The target is chorismate mutase from a Gemmatimonadaceae bacterium, possibly a single domain of the protein: MQTTSNQTDRTPDRTPDRDREQQRASDRVDTLRASIDRIDEMLISLVGERQRLARAVGVAKRTACLPPVDSARESDVIQRIAGLASDHGVSDHEARLLADQLIRLARTTQGLPMVSRGGAAA

The starting design is a 70-residue minibinder: SLSPEDKRYLLSIVARLRRGVRRISRGLIEKADKFPPGSESDRLLREVGENIARINLAKADEWEREVRAG

The two are predicted to dock like this:
């Protein structure tokens, strides 16, 4: 039964099923947003723990007299995160953007080497 | 006014997140066990693993209650 093409002149606010459908859709939006907020809370707590490990790596690098920036390791992090993406419904592009930010955050919390990078940007 | 289908879907996400959180925590604690007991690495990795589980399982419990109440 296809009635949409014949519905032109008396459907508006007199259609309780339409109003209920719109309210359910609005309620669903609210619920999904609240659920995203819950995911964001967990995400930021995991980032916090990641930053603790990153700071410990920075201390260990200084003790071992290793360079503060390790480009080979950073490339490995990007490849590892991108390699996980397909299993979790995340595009390769999205995963690489996220990995780039995590690398920047790790450099920041390790105490500074990335400050010199931004000086040349115009 | 969550539909039964929406509740089931969201509860399935919560269940999956709990399993992932426990797996990550266990992996970190297992790595900590490879260091001398009481060493800095043992304490750090163990604490990180325990924090991940404690904080996020509590958040998952709260989220589940909200889903079931809605």
């Amino acid at each position: 039964m296809q009635t949409t093409s014949n519905q032109t002149d008396r459907t508006p606010d007199r259609t309780p099923d339409r109003d209920r459908e719109q309210q359910r859709a609005s309620d669903r939006v609210d619920t999904l947003r609240a659920s995203i907020d819950r995911i964001d809370e967990m995400l930021i707590s995991l980032v916090g723990e990641r930053q603790r490990l990153a700071r410990a790596v920075g201390v260990a690098k200084r003790t071992a007299c290793l360079p503060p920036v390790d480009s080979a390791r950073e490339s490995d992090v990007i490849q590892r995160i991108a390699g996980l993406a397909s299993d979790h419904g995340v595009s390769d592009h999205e995963a690489r953007l996220l990995a780039d930010q995590l690398i920047r955050l790790a450099r920041t919390t390790q105490g500074l080497p990335m400050v010199s990078r931004g000086g040349a940007a115009a | 006014s969550l539909s039964p289908e929406d509740k089931r879907y969201l509860l399935s996400i919560v269940a999956r997140l709990r399993r992932g959180v426990r797996r990550i925590s266990r992996g970190l604690i297992e790595k900590a066990d490879k260091f001398p007991p009481g060493s800095e690495s043992d304490r750090l990795l163990r604490e990180v693993g325990e924090n991940i589980a404690r904080i996020n399982l509590a958040k998952a419990d709260e989220w589940e209650r909200e889903v079931r109440a809605g």

The site is a helical stretch of the target running from D27 to A56. Its nonpolar side chains, including I39, M42, L46 and L53, lie among charged ones such as R38, E41, E49 and R52. The binder lays its second helix along this surface, making contacts from L44 to E66, while its L2 and D6 reach the target's T31 and R28. All structures and effects described here come from computation, and none has been measured. Each step alters the working design, meaning the best one so far.

The first step, L44F+L45M+E62K, scores below the starting design. The binder's L44 originally packs against the target's L53, its L45 grazes the same residue, and its E62 forms a salt bridge with the target's R38. The variant has no reliable placement on the target, so its contacts cannot be read. Altered packing around L53 and the charge reversal are both possible causes.

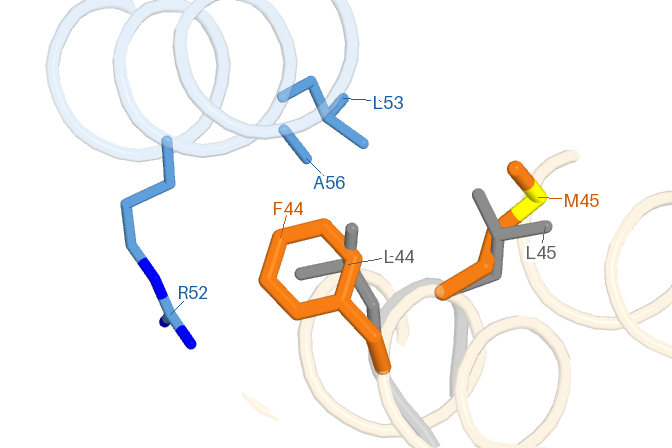
L44F+L45M beside the target's R52, L53 and A56, with old side chains in gray, new ones in orange and target residues in blue. Dashes in these pictures mark polar contacts in a single prediction; the text goes by what most predictions agree on, which may be fewer bonds.

With E62R alone, predicted binding is about the same, and the starting design stays. The glutamate's salt bridge to the target's R38 gives way to two positive charges lying close together, but the arginine also pairs with the target's E41. The new attraction may offset the repulsion. A charge reversal has to be judged against every neighbor the side chain can reach.

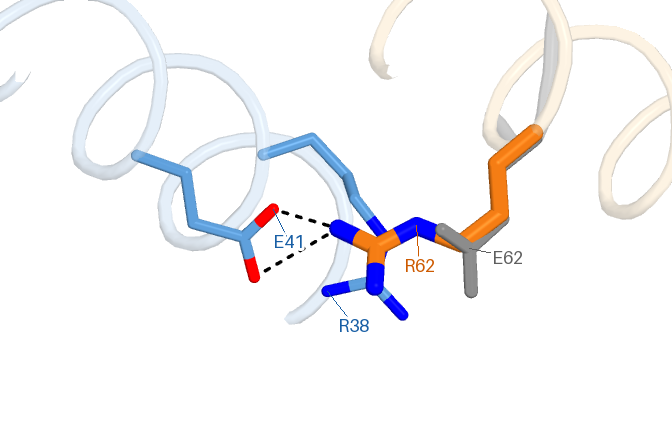
E62R with the target's R38 and E41.

S1K+E66W brings a predicted loss. The binder's S1 has no lasting contact to give up, whereas its E66 forms another salt bridge with the target's R38. Tryptophan removes that charge and adds a bulky ring, but the complex is too uncertain to show which change does the harm.

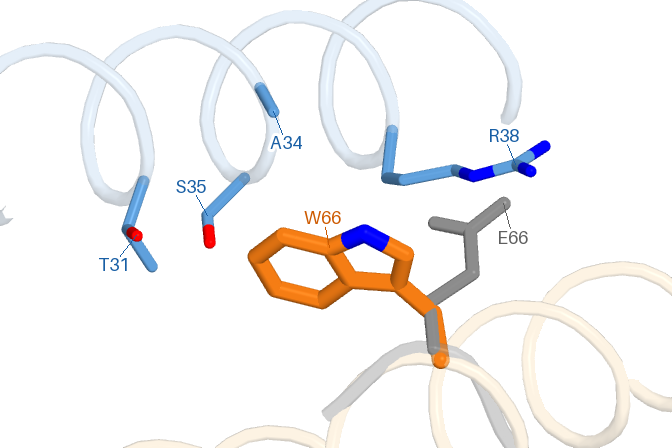
E66W, overlaid on the earlier design's pose, near the target's T31, A34, S35 and R38.

E66V scores level with the working design and is not adopted. Valine only brushes the target's R38, and the salt bridge is gone. That bridge therefore seems dispensable, which suggests that the previous loss involves the tryptophan's bulk or the lysine at binder position 1.

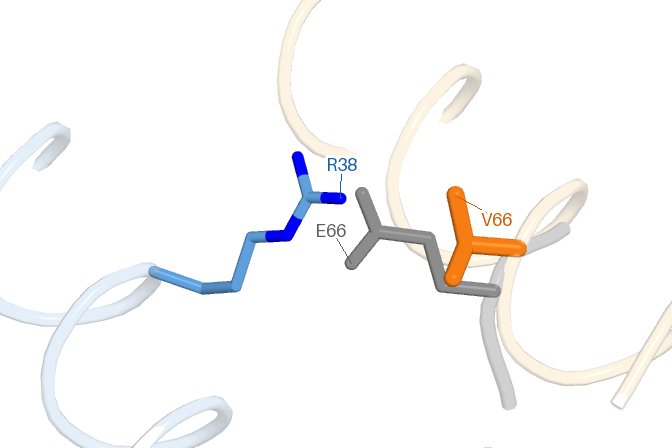
E66V next to the target's R38.

Predicted binding is weaker for K59R+E62P+E66K. In the working design, K59 lies against the target's E41 and M42 and pairs with the charge of E41, while both binder glutamates pair with R38. No dependable arrangement emerges for the variant. Removing both acids and adding a lysine near R38 could be costly, as could proline, which lacks the backbone NH that a helix uses for hydrogen bonding.

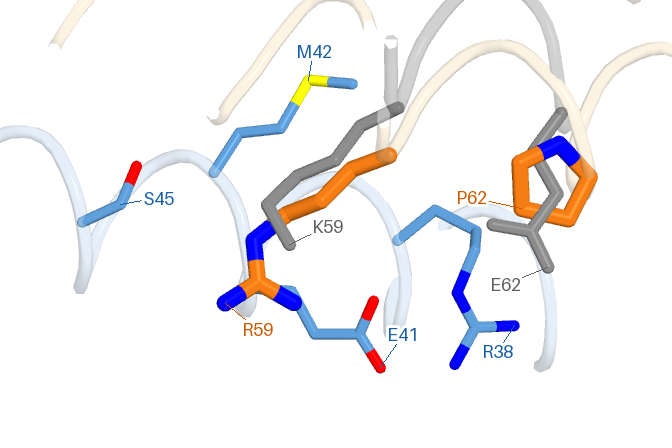
K59R+E62P alongside the target's R38, E41, M42 and S45.

S1K+I52D also falls below the working design. The binder's I52 normally rests on the target's L46 and E49; after the changes, the binder's position is unresolved. Aspartate would put a negative charge against a leucine and beside another acid, a poor match on both sides. That is a plausible cause, although S1K appears in both this loss and an earlier one and cannot be cleared.

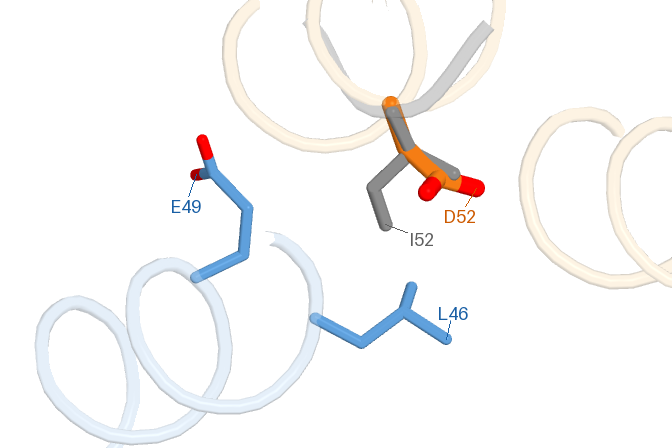
I52D facing the target's L46 and E49.

S41A+K59L gives a predicted gain and becomes the working design. Neither serine nor alanine at binder position 41 makes steady contact with the target. At position 59, leucine keeps the lysine's packing against the target's E41 and M42 while giving up the salt bridge to E41. A nonpolar side chain may suit the methionine better and avoid the cost of stripping water from a charge. The alanine could also help by favoring the helix, so the credit belongs to the pair.

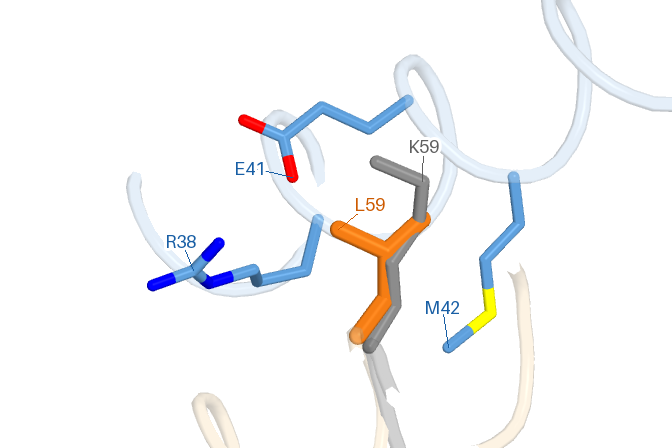
K59L among the target's R38, E41 and M42.

For L2Y+L44Q+E62N, predicted binding is weaker. Tyrosine at binder position 2 sits on the target's T31 as leucine does. Q44, however, leaves the target's L53 and only skims A56, and N62 has no stable contact in place of the salt bridge to R38. The binder's E47 and N56 also stop packing against the target's R52 and M42, respectively. Losing the leucine-to-leucine contact is a reasonable suspect, but it is not tested separately.

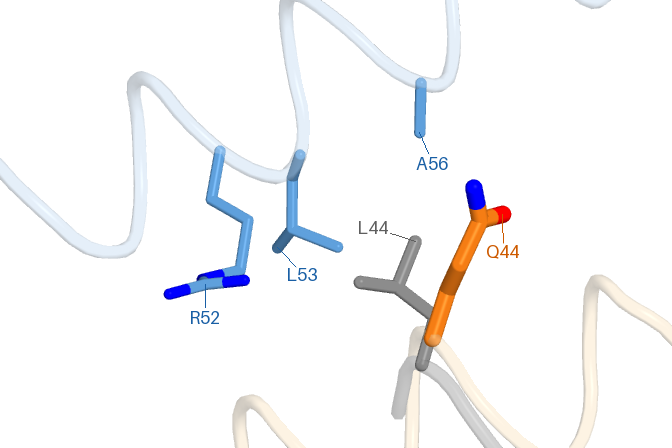
L44Q near the target's R52, L53 and A56.

N51R scores below the working design. The asparagine packs against the target's E49 and hydrogen bonds to it. Arginine makes a salt bridge with E49, but it also reaches the target's R52, bringing like charges together. Once again the binder's E47 loses its packing on R52, and its N56 its packing on M42. The longer, charged side chain appears to disturb more than its salt bridge repays.

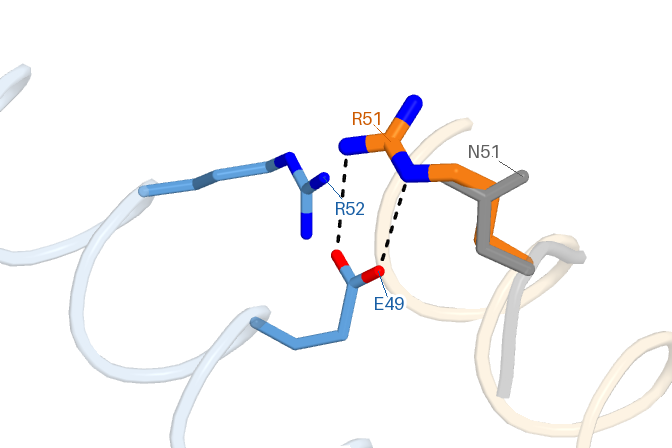
N51R with the target's E49 and R52.

F35Y leaves predicted binding essentially unchanged and is set aside. This position lies in a binder loop, and neither ring holds a contact with the target, so the added hydroxyl has no evident partner there.

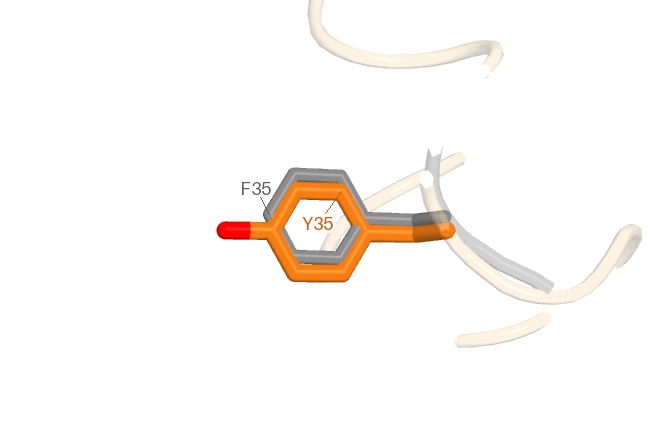
F35Y in the binder's loop, with no target residue close enough to be drawn.

L45I+N56S produces a large predicted loss. Beforehand, the binder's L45 has only a glancing contact with the target's L53, while its N56 packs against M42 and hydrogen bonds to the target's S45. The variant cannot be placed with confidence. Serine may be too short to make both of the asparagine's contacts, though the branched isoleucine could also upset the binder's own packing.

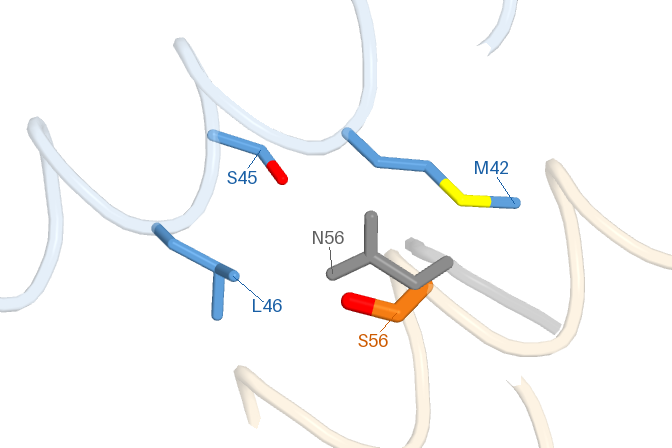
N56S by the target's M42, S45 and L46.

With N56R on its own, predicted binding is far weaker. Here too the model finds no convincing complex, but this time a single change is responsible. Arginine is much longer than asparagine and carries a charge. Together with the serine variant, this suggests that binder position 56 needs a compact polar group able to reach the target's S45 while fitting against M42.

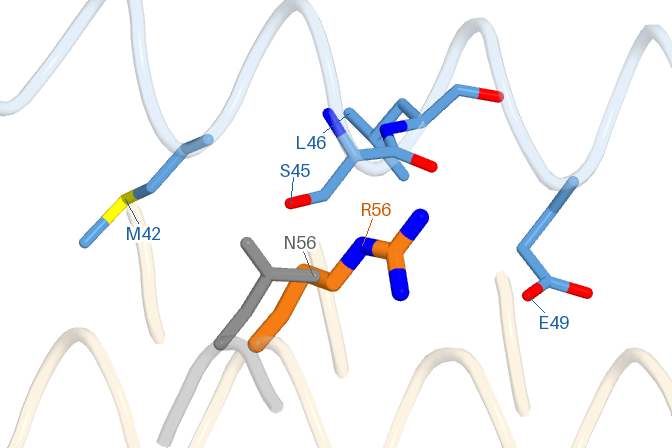
N56R amid the target's M42, S45, L46 and E49.

L59V scores above the working design and replaces it. Valine retains the leucine's contacts with the target's E41 and M42 and adds packing against R38. A shorter side chain that gains a neighbor probably lets the helices settle together more closely. Charged target residues have nonpolar carbon stems, and these can serve as a packing surface.

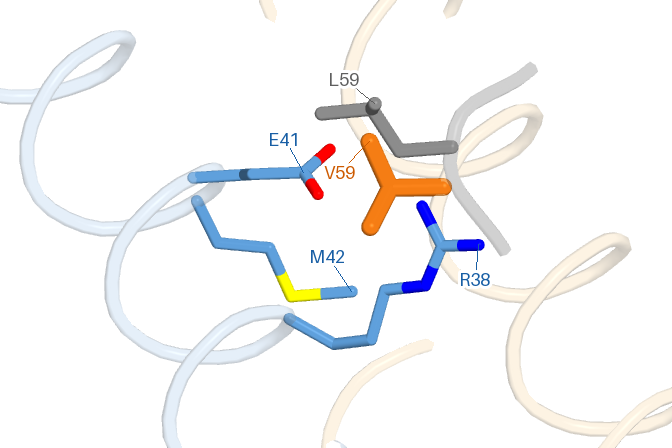
L59V against the target's R38, E41 and M42.

R16K+K31N+E47L ends far below the working design in predicted binding. Binder positions 16 and 31, both in the first helix, have no steady target contact before or after. L47 still packs against the target's R52 but cannot keep the glutamate's salt bridge, and the binder's L44 now packs on R52 as well. These contacts do not readily explain so large a drop.

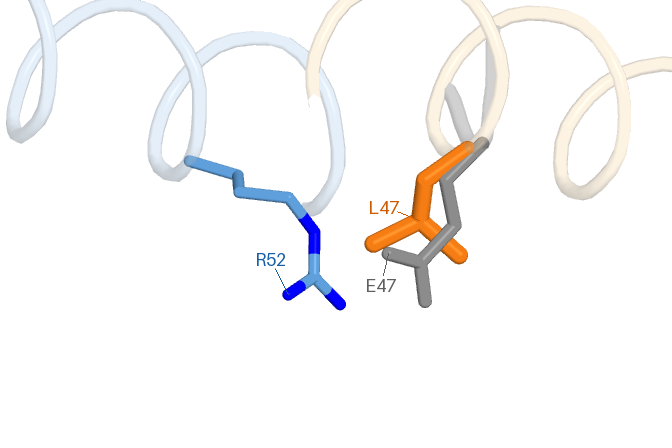
E47L beside the target's R52, in the R16K+K31N+E47L variant.

Predicted binding is stronger with Y9Q+E47L+G70A, and all three changes are carried forward. As before, L47 keeps the packing on the target's R52 without the salt bridge, and the binder's L44 joins it there. Binder position 9 remains out of steady contact, A70 lightly touches the target's T31, and the binder's L10 gains packing against the target's L32. Since E47L occurs in both a gain and a large loss, its companions evidently matter. R16K or K31N may have unsettled the binder's fold, but E47L alone cannot be credited with this gain.

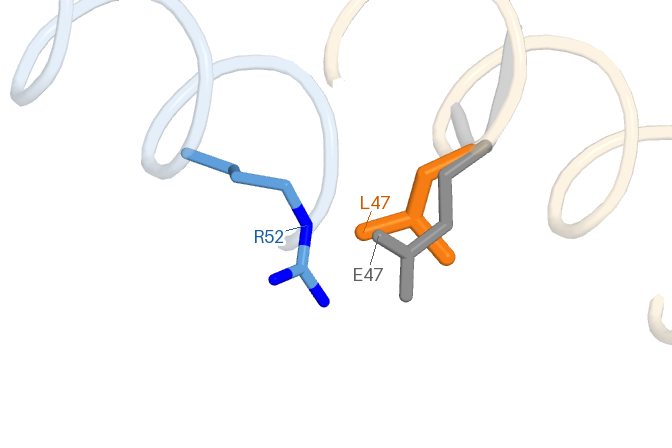
E47L beside the target's R52, in the Y9Q+E47L+G70A variant.

L47Y+E66R causes a large predicted loss. Tyrosine still lies against the target's R52, but R66 replaces a salt bridge to the target's R38 with nearby positive charge. The binder's D6 and L10 also lose their packing on the target's R28 and L32. Because valine at position 66 was tolerated earlier, repulsion or crowding is a likelier explanation than the missing bridge, and the larger ring at 47 may contribute.

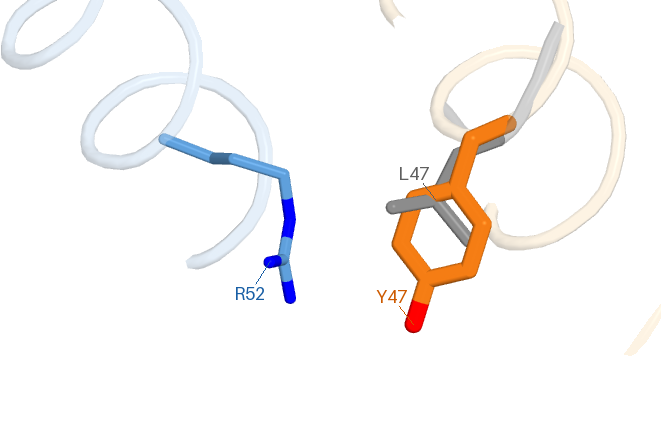
L47Y next to the target's R52.

The best design overall carries Y9Q+S41A+E47L+K59V+G70A relative to the start. Its predicted binding is far stronger, and its interface is modelled with confidence: SLSPEDKRQLLSIVARLRRGVRRISRGLIEKADKFPPGSEADRLLRLVGENIARINLAVADEWEREVRAA

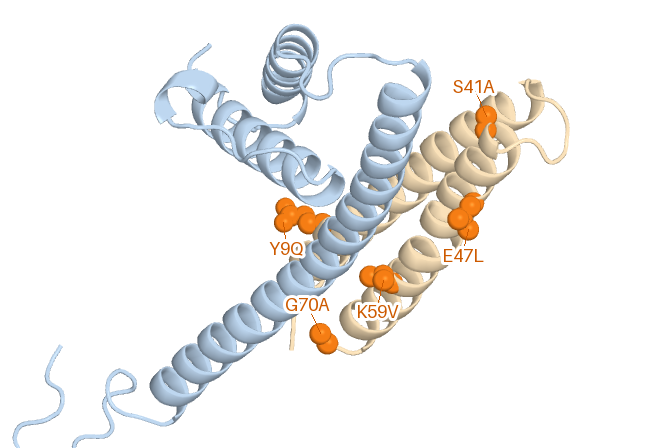
The whole final complex, with the target in pale blue, the binder in pale orange and the side chains that differ from the start as orange spheres.

For this target, the predictions favor a helix that presents mostly nonpolar side chains, with small polar ones at specific points. The binder's L44, L47, V48 and I52 cover the target's L46, E49, R52 and L53. Position 59 does best with a small nonpolar residue, valine among those tried, against the target's R38, E41 and M42. The binder's W63 packs on S35, R38, I39 and M42 and hydrogen bonds to S35, while its L2, D6 and L10 extend the interface over R28, T31 and L32. Of these, V48, W63, D6 and L10 are never varied, so their importance is inferred from contacts alone.

The predictions also favor asparagine at binder positions 51 and 56, hydrogen bonding to the target's E49 and S45. Arginine is to be avoided at both, especially 56. Variants with glutamine at 44, aspartate at 52, proline at 62, or a bulky or positive residue at 66 also score lower, though always in company with other changes. Salt bridges appear more negotiable: those from 47 and 59 disappear along the way to the best design, and those from 62 and 66 can each be exchanged or removed with little predicted effect.